Side-chain replacements in a nanobody against a DUF6998 domain-containing protein

The target is a DUF6998 domain-containing protein, possibly one domain of it: MNALKKSGIVRTYNSPVGDYAEWLVSTKMNFKLEKNSKKGYDAWDPETGLKYQIKSRWMHPGKNSRQLNVIRNYEDCQFDYLIAIIFSRDFEVSEAYLIPHDLITKYFPMNTHQNGIVVTVAGDFLKDPEIKDITKLLL

The starting nanobody, numbered sequentially: QWQLVESGGGLVQAGGSLRLSCTASGFTYIIGLYGWYRQTAGNEREWVAFINLDGKTHYADSVKGRFTISRDNAKNTVYLQMNSLKPEDTAVYYCAAVTEESISASWGQGTPVTVSS

Here is the predicted structure of the unmutated complex.
């Protein structure tokens, strides 16, 4: 499995949750998807040139973590915003947020041992006025 | 351990139809999302269709109107009905499932589809 990841079959290791989230953003927000995972972003807006990372979490029963998958190599990433999507138990968009790149380190520590930052979509973080609720854009 | 097993692939002439099946066995978790993907030689695996627990479906633009994804939750099975097949639909088709236990997908071994002109 890992050798295929290095040969340019990168999307075969993404979960359907992540692939669906990227499709949803590209379709609803008219973004283009970036195929090269080494660029440090998943999508870009052709009208503004802004770059986006997309992370998502499915909230299934009995496991209520709102923790997203790690943003690897955060300091080297060239994204301007994180789009964070929470899917309900029935796999519908429950919440979505637009989060400026530089805001993330205000609330979450860099984990140098794991080479990244883990964002949890909960609590006082979501009250920051720089975060925009974009749920309606993805419905 | 649970498994996904695809079936129904084969050789078909352009304009023809095939129905793919994928069954989850040895499994006790709720599958929230099924997906079908396909891969041609030398290319990335691309998504084809998704279906959620409520039966809401989404399709890649290249297959809209020709392919239909459906699921039978009692049998833990997802289907892909492929109509009006074109030579460019030739690929190995994979199913994927996301369960309540994991945010990662489980993948089948693939079923090859060849559409001849």
């Amino acid at each position: 499995m890992n050798a295929l990841k290095k040969s340019g079959i990168v999307r075969t290791y993404n979960s359907p949750v992540g692939d669906y989230a990227e499709w949803l953003v590209s379709t609803k927000m008219n973004f283009k998807l970036e195929k090269n995972s080494k660029k440090g972003y998943d999508a870009w807006d052709p009208e503004t040139g802004l770059k986006y990372q997309i992370k998502s979490r499915w909230m299934h029963p009995g496991k209520n973590s709102r923790q997203l998958n790690v943003i690897r190599n955060y300091e080297d990433c060239q994204f301007d915003y994180l789009i964070a999507i929470i899917f309900s138990r029935d796999f519908e968009v429950s919440e979505a947020y637009l989060i400026p790149h530089d805001l993330i380190t205000k609330y979450f520590p860099m984990n140098t041992h794991q080479n990244g930052i883990v964002v949890t979509v909960a609590g006082d973080f979501l009250k920051d006025p720089e975060i925009k609720d974009i749920t309606k854009l993805l419905l | 351990q649970w498994q996904l097993v695809e079936s129904g692939g084969g050789l078909v002439q352009a304009g023809g139809s095939l129905r793919l099946s994928c069954t989850a066995s040895g499994f006790t978790y709720i599958i929230g999302l099924y997906g079908w993907y396909r891969q041609t030689a030398g290319n990335e695996r691309e998504w084809v269709a998704f279906i959620n627990l409520d039966g809401k479906t989404h399709y890649a633009d290249s297959v809209k109107g020709r392919f239909t994804i459906s699921r039978d939750n009692a049998k833990n099975t997802v289907y892909l009905q492929m109509n009006s097949l074109k030579p460019e639909d030739t690929a190995v088709y994979y199913c994927a499932a996301v369960t309540e236990e994991s945010i990662s997908a489980s993948w089948g071994q693939g079923t090859p589809v060849t559409v001849s002109s």

Every structure and every effect on binding described here comes from computation, not experiment.

Q: Does L to W at position 33 of the binder favour binding or disfavour it?

A: It is predicted to disfavour it, so the starting design remains the template, meaning the best design so far. L33, in CDR1, rests against target P16 and F91. With tryptophan the binder cannot be placed reliably, perhaps because the double ring is too bulky.

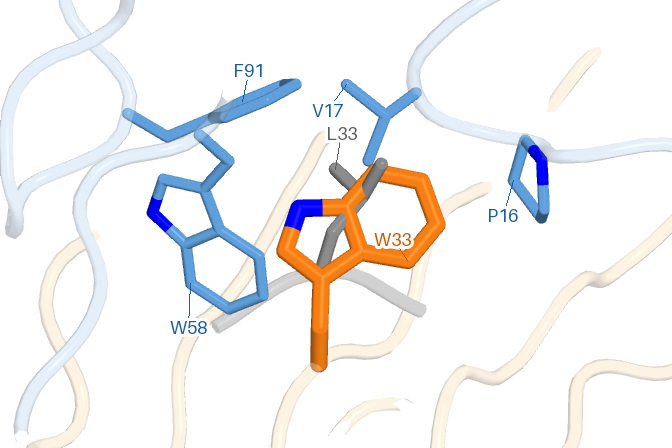
L to W at position 33 near target P16, V17, W58 and F91, with the old side chain gray, the new orange and target residues blue. Throughout, dashed lines are the polar contacts of just the one model drawn; a bond that most other predictions lack is treated as absent in the text.

Q: Does A to D at position 96 bring about stronger binding than the template's?

A: No, predicted binding weakens. This CDR3 alanine only grazes target P16. The variant has no dependable pose, but a charge beside a nonpolar proline is plausibly costly.

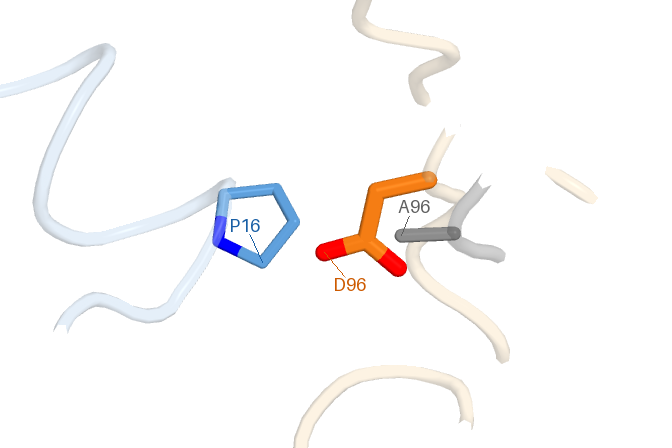
A to D at position 96, beside target P16.

Q: Could N to D at position 52 give the binder a tighter hold?

A: No, a looser hold is expected. N52, in CDR2, lies against target F91. Aspartate's contacts are uncertain, though the nearby target acids D90 and E92 may repel it.

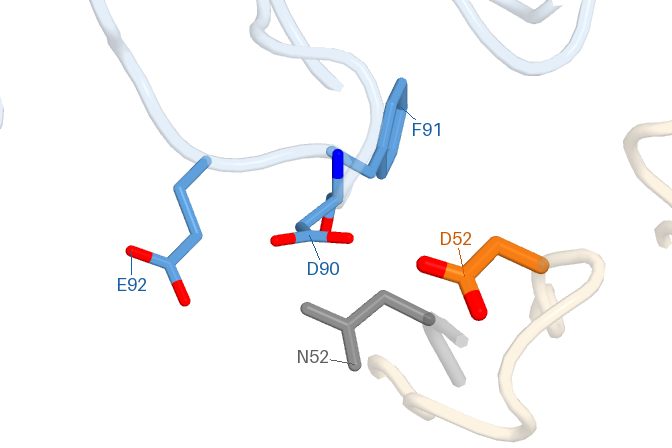
N to D at position 52, with target D90, F91 and E92.

Q: L to I at position 33 would impair recognition of the target. True?

A: True, in the prediction, and no convincing complex emerges. Isoleucine matches leucine in size but branches earlier, suggesting that shape matters against target P16 and F91.

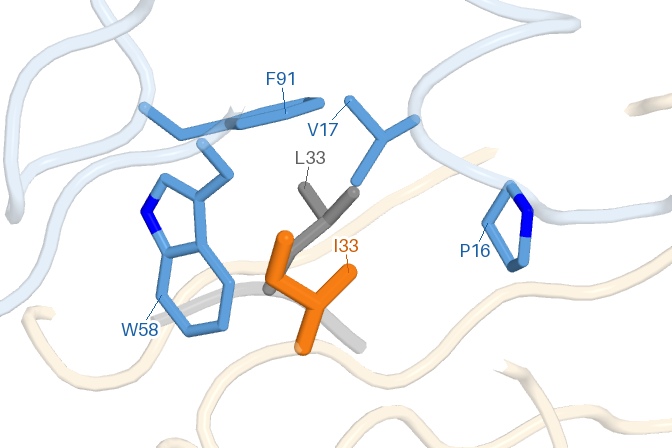
L to I at position 33, with target P16, V17, W58 and F91.

Q: Does V to W at position 98 favour binding or disfavour it?

A: Disfavours it, as modelled. V98, in CDR3, nestles among target P16, V17 and W58. Tryptophan may overfill this hydrophobic spot, although its placement is unresolved.

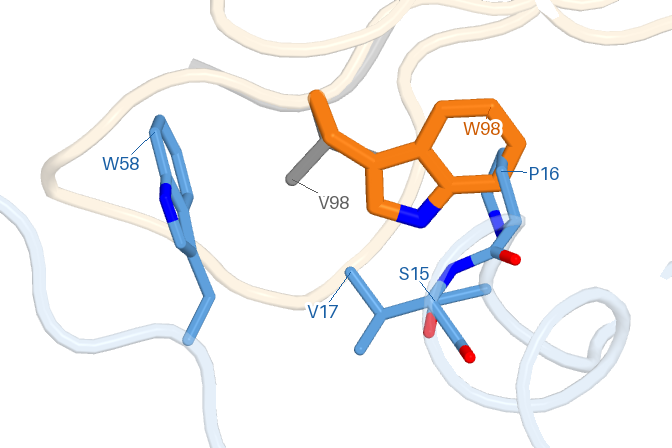
V to W at position 98, laid onto the template's pose, with target S15, P16, V17 and W58.

Q: Does L to F at position 33 strengthen binding?

A: No, computed binding weakens, and the pose becomes uncertain. A rigid, flat ring may be unable to copy leucine's fit against target P16 and F91.

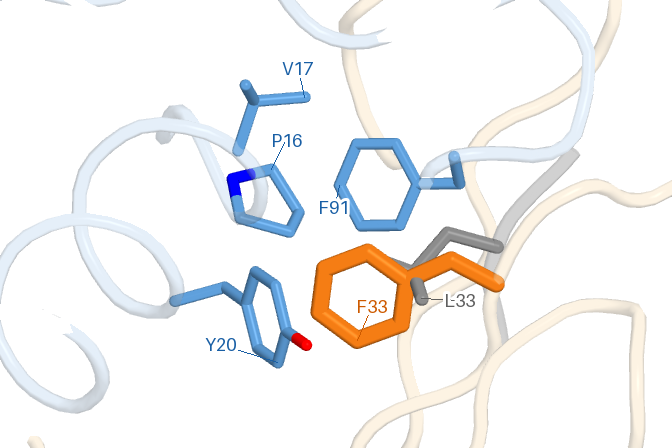
L to F at position 33, with target P16, V17, Y20 and F91.

Q: Could G to K at position 32 tighten the binder's hold?

A: No, the predicted hold is looser. This CDR1 glycine just brushes target W58 and F91. Lysine adds length and charge, but without a trustworthy structure the cause stays open.

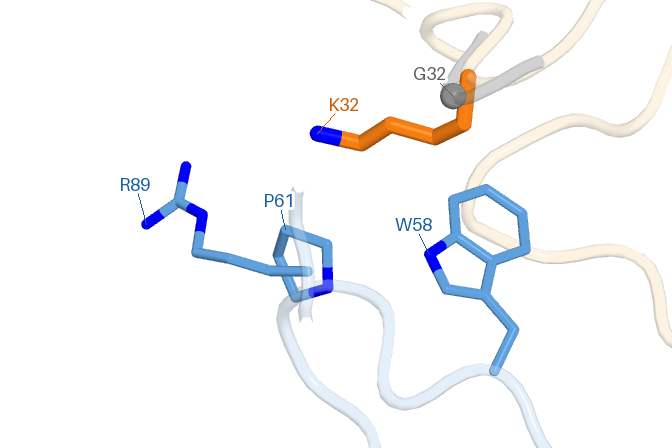
G to K at position 32, with target W58, P61 and R89.

Q: N to Y at position 52 would impair recognition. True?

A: True, recognition is expected to suffer. Tyrosine could in principle take over asparagine's contact with target F91, yet no reliable pose shows this or explains the loss.

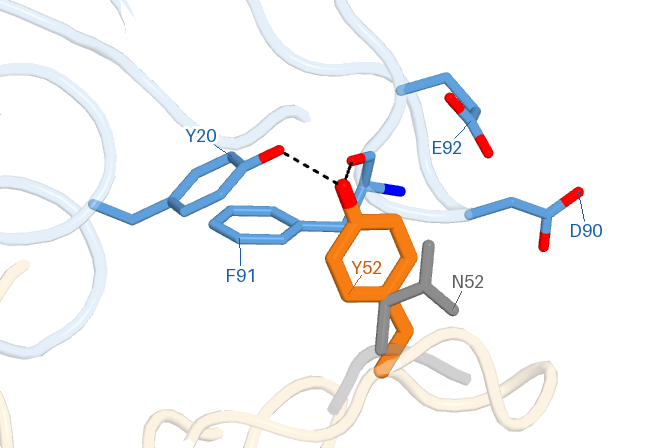
N to Y at position 52, with target Y20, D90, F91 and E92.

Q: Do G to L at position 32, K to S at position 56 and H to Y at position 58 together favour binding or disfavour it?

A: They are predicted to disfavour it. In the template's CDR2, K56 forms a salt bridge with target E92, while H58 hydrogen-bonds to target Y20 and touches W23. Serine cannot keep that bridge, but the variant's pose is unsettled and no single replacement can be blamed.

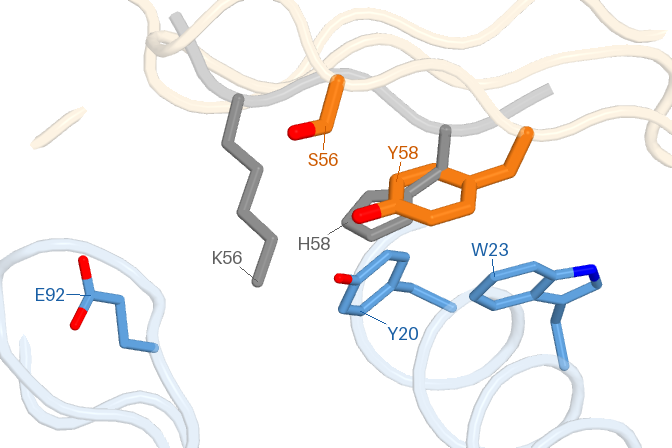
H to Y at position 58 and K to S at position 56, with target Y20, W23 and E92.

Q: Does L to H at position 33 bring about stronger binding?

A: No, modelled binding weakens, with no clear docking arrangement. Polar histidine is probably a poor partner for leucine's nonpolar neighbours, target P16 and F91.

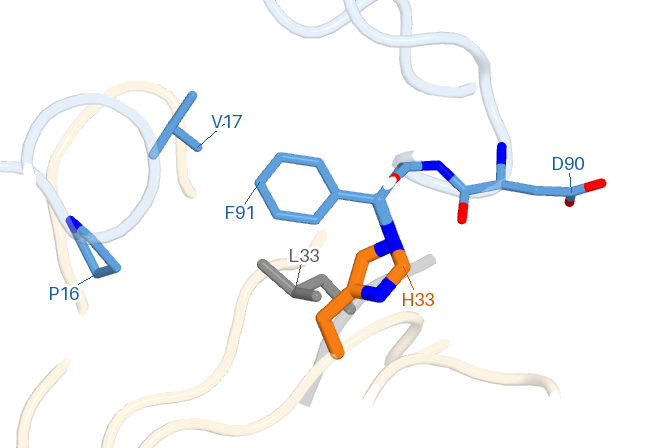
L to H at position 33, with target P16, V17, D90 and F91.

Q: Could L to Y at position 33, F to L at position 50 and E to Y at position 101 give a tighter hold?

A: No, a looser one is computed. F50, in CDR2, spans target P16, D19 and Y20, whereas E101, in CDR3, hardly reaches target H60. Changing binder L33 and F50 may disturb packing around target P16, but the new contacts and individual effects are unknown.

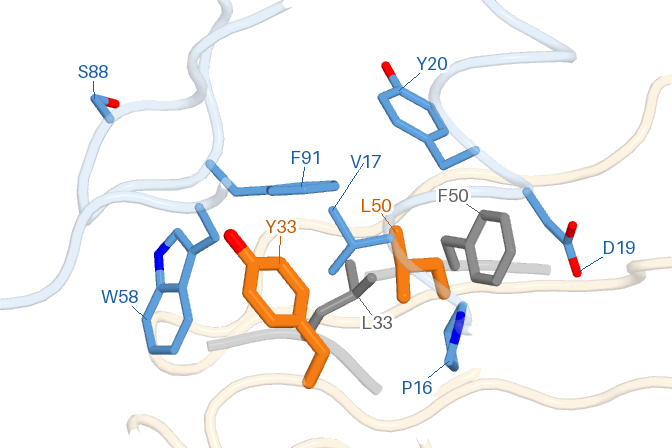
L to Y at position 33 and F to L at position 50, with target P16, V17, D19, Y20, W58, S88 and F91.

Q: V to L at position 98 would impair recognition. True?

A: True, by prediction, so the starting design is still the template. Like tryptophan, leucine leaves the pose in doubt, suggesting that target P16, V17 and W58 leave room for little more than valine.

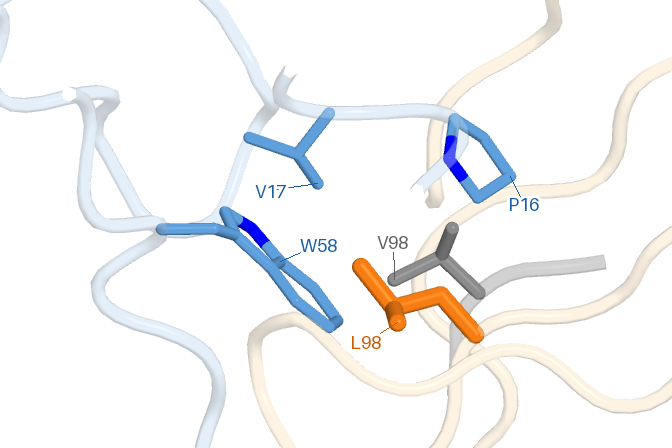
V to L at position 98, with target P16, V17 and W58.

Q: Does I to E at position 103 favour binding or disfavour it?

A: Favours it, as modelled, and this variant becomes the template. The CDR3 isoleucine only skims target S15, R57 and N69, whereas glutamate forms a salt bridge with R57, the likely source of the gain. Elsewhere, binder L33 and L53 pick up target Y20 and D90 respectively, and binder N52 trades packing against target F91 for a hydrogen bond to its backbone.

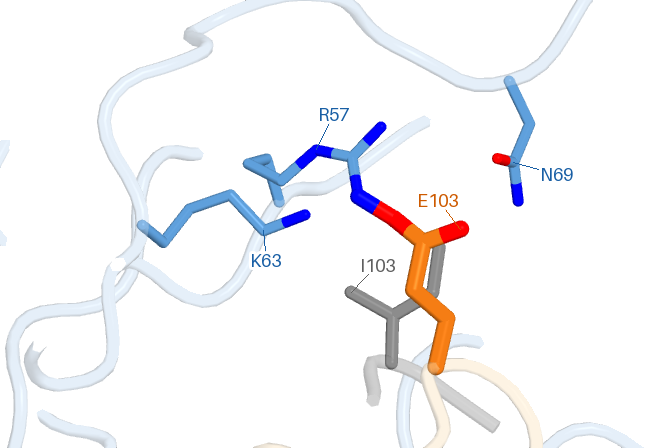
I to E at position 103, with target R57, K63 and N69.

Q: Does D to N at position 54 bring about stronger binding than the template's?

A: Yes, much stronger binding is predicted, and the template now carries both E103 and N54. The CDR2 aspartate sits close to two like charges, target D90 and E92. Neutral asparagine keeps the contact with D90 and hydrogen-bonds to E92, probably turning repulsion into attraction. Binder E103 also gains a hydrogen bond to target H60.

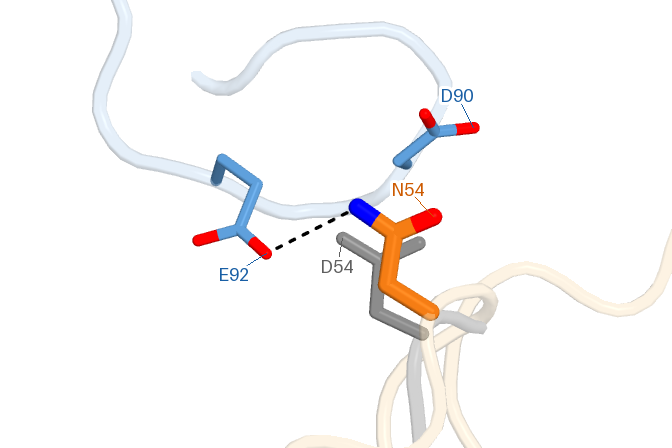
D to N at position 54, with target D90 and E92.

Q: Could N to K at position 52 give a tighter hold?

A: No, a far looser hold is expected. In this template, N52 hydrogen-bonds to target E92 and the backbone of D90 and F91. Lysine loses the D90 bond but gains a salt bridge with E92 and a hydrogen bond to target Y20. Binder L33, L53 and V98 each lose a contact, so accommodating lysine may cost more than its new bonds repay.

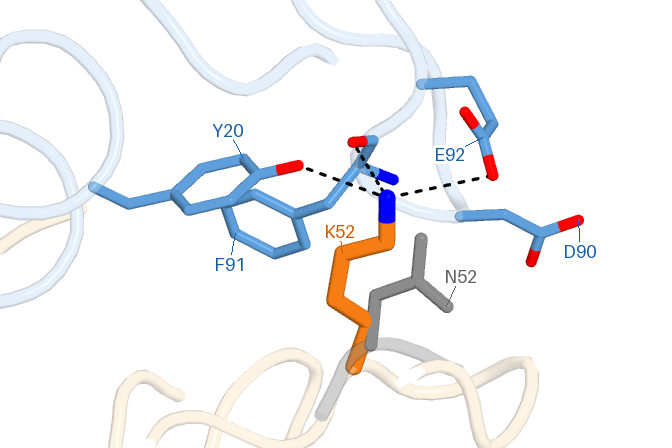
N to K at position 52, with target Y20, D90, F91 and E92.

Q: G to Y at position 32 would impair recognition. True?

A: True, predicted recognition suffers greatly. Where glycine scarcely meets the target, tyrosine reaches W58, P61, R89 and F91. However, binder L33 loses target Y20, binder Y37 loses target P16, and binder N52 loses its bond to the target F91 backbone. The ring seems to unsettle its neighbours.

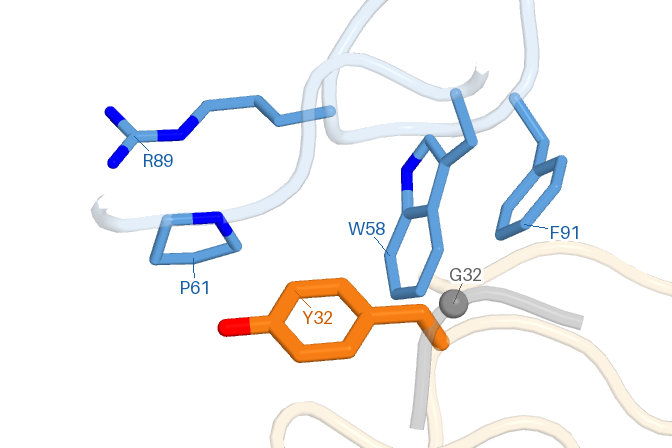
G to Y at position 32, with target W58, P61, R89 and F91.

Q: Does L to M at position 33 favour binding or disfavour it?

A: Strongly disfavours it, by computation. Methionine keeps leucine's contact with target F91 but exchanges Y20 for P16. The binder shifts, parting its L53 from target D90 and breaking hydrogen bonds from its N52 and N54 to target F91 and E92, which may explain the drop.

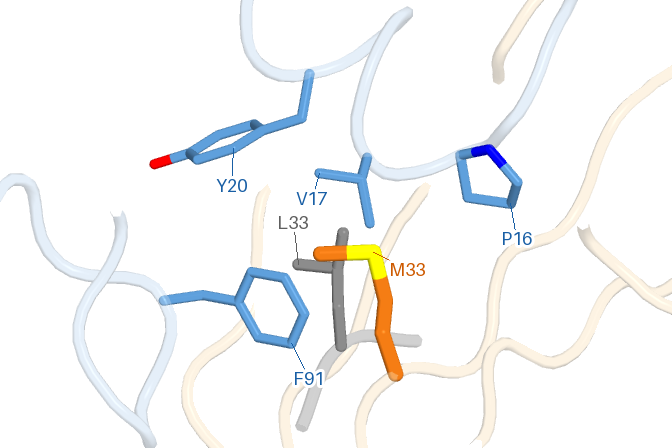
L to M at position 33, with target P16, V17, Y20 and F91.

Q: Do G to Y at position 32, L to M at position 33 and N to F at position 52 together bring about stronger binding than the template's?

A: Yes, stronger binding is predicted, and all three enter the template. Y32 lies against target W58, P61 and R89, and M33 against target P16 and F91. F52 replaces asparagine's hydrogen bonds with aromatic packing against target Y20 and F91. Binder E100 gains contacts with target H60 and P61, while binder N54 lets go of target D90 and E92. Y32 and M33 each fare far worse alone, so the replacements appear to depend on one another. F52 is never tried alone and cannot take sole credit.

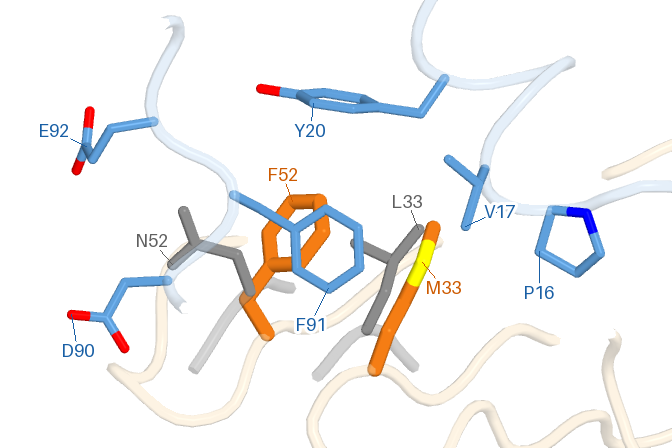
N to F at position 52 and L to M at position 33, with target P16, V17, Y20, D90, F91 and E92.

This variant is the best overall, with predicted binding far better than at the start: QWQLVESGGGLVQAGGSLRLSCTASGFTYIIYMYGWYRQTAGNEREWVAFIFLNGKTHYADSVKGRFTISRDNAKNTVYLQMNSLKPEDTAVYYCAAVTEESESASWGQGTPVTVSS

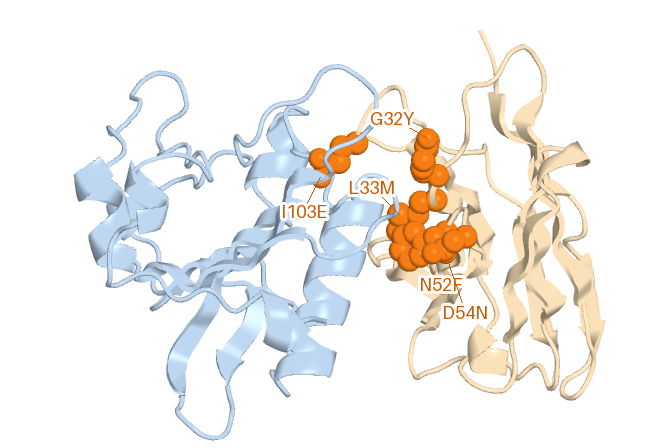
The final complex, with the target pale blue, the binder pale orange and side chains that differ from the start as orange spheres.

The predictions favour a binder that covers target P16, V17, Y20, W58 and F91 with closely fitted hydrophobic side chains: compact V98, aromatic F50, and Y32, M33 and F52 as a set. Binder Y37, W47 and H58 extend the modelled interface over target D19 and W23. Charges are best matched, with binder E103 facing target R57, binder K56 facing target E92, and a neutral amide at binder position 54.

On the binder, the predictions argue against aspartate at 52, 54 or 96, larger side chains at 98, and the lone replacements tried at 32, 33 and 52, even those that add contacts.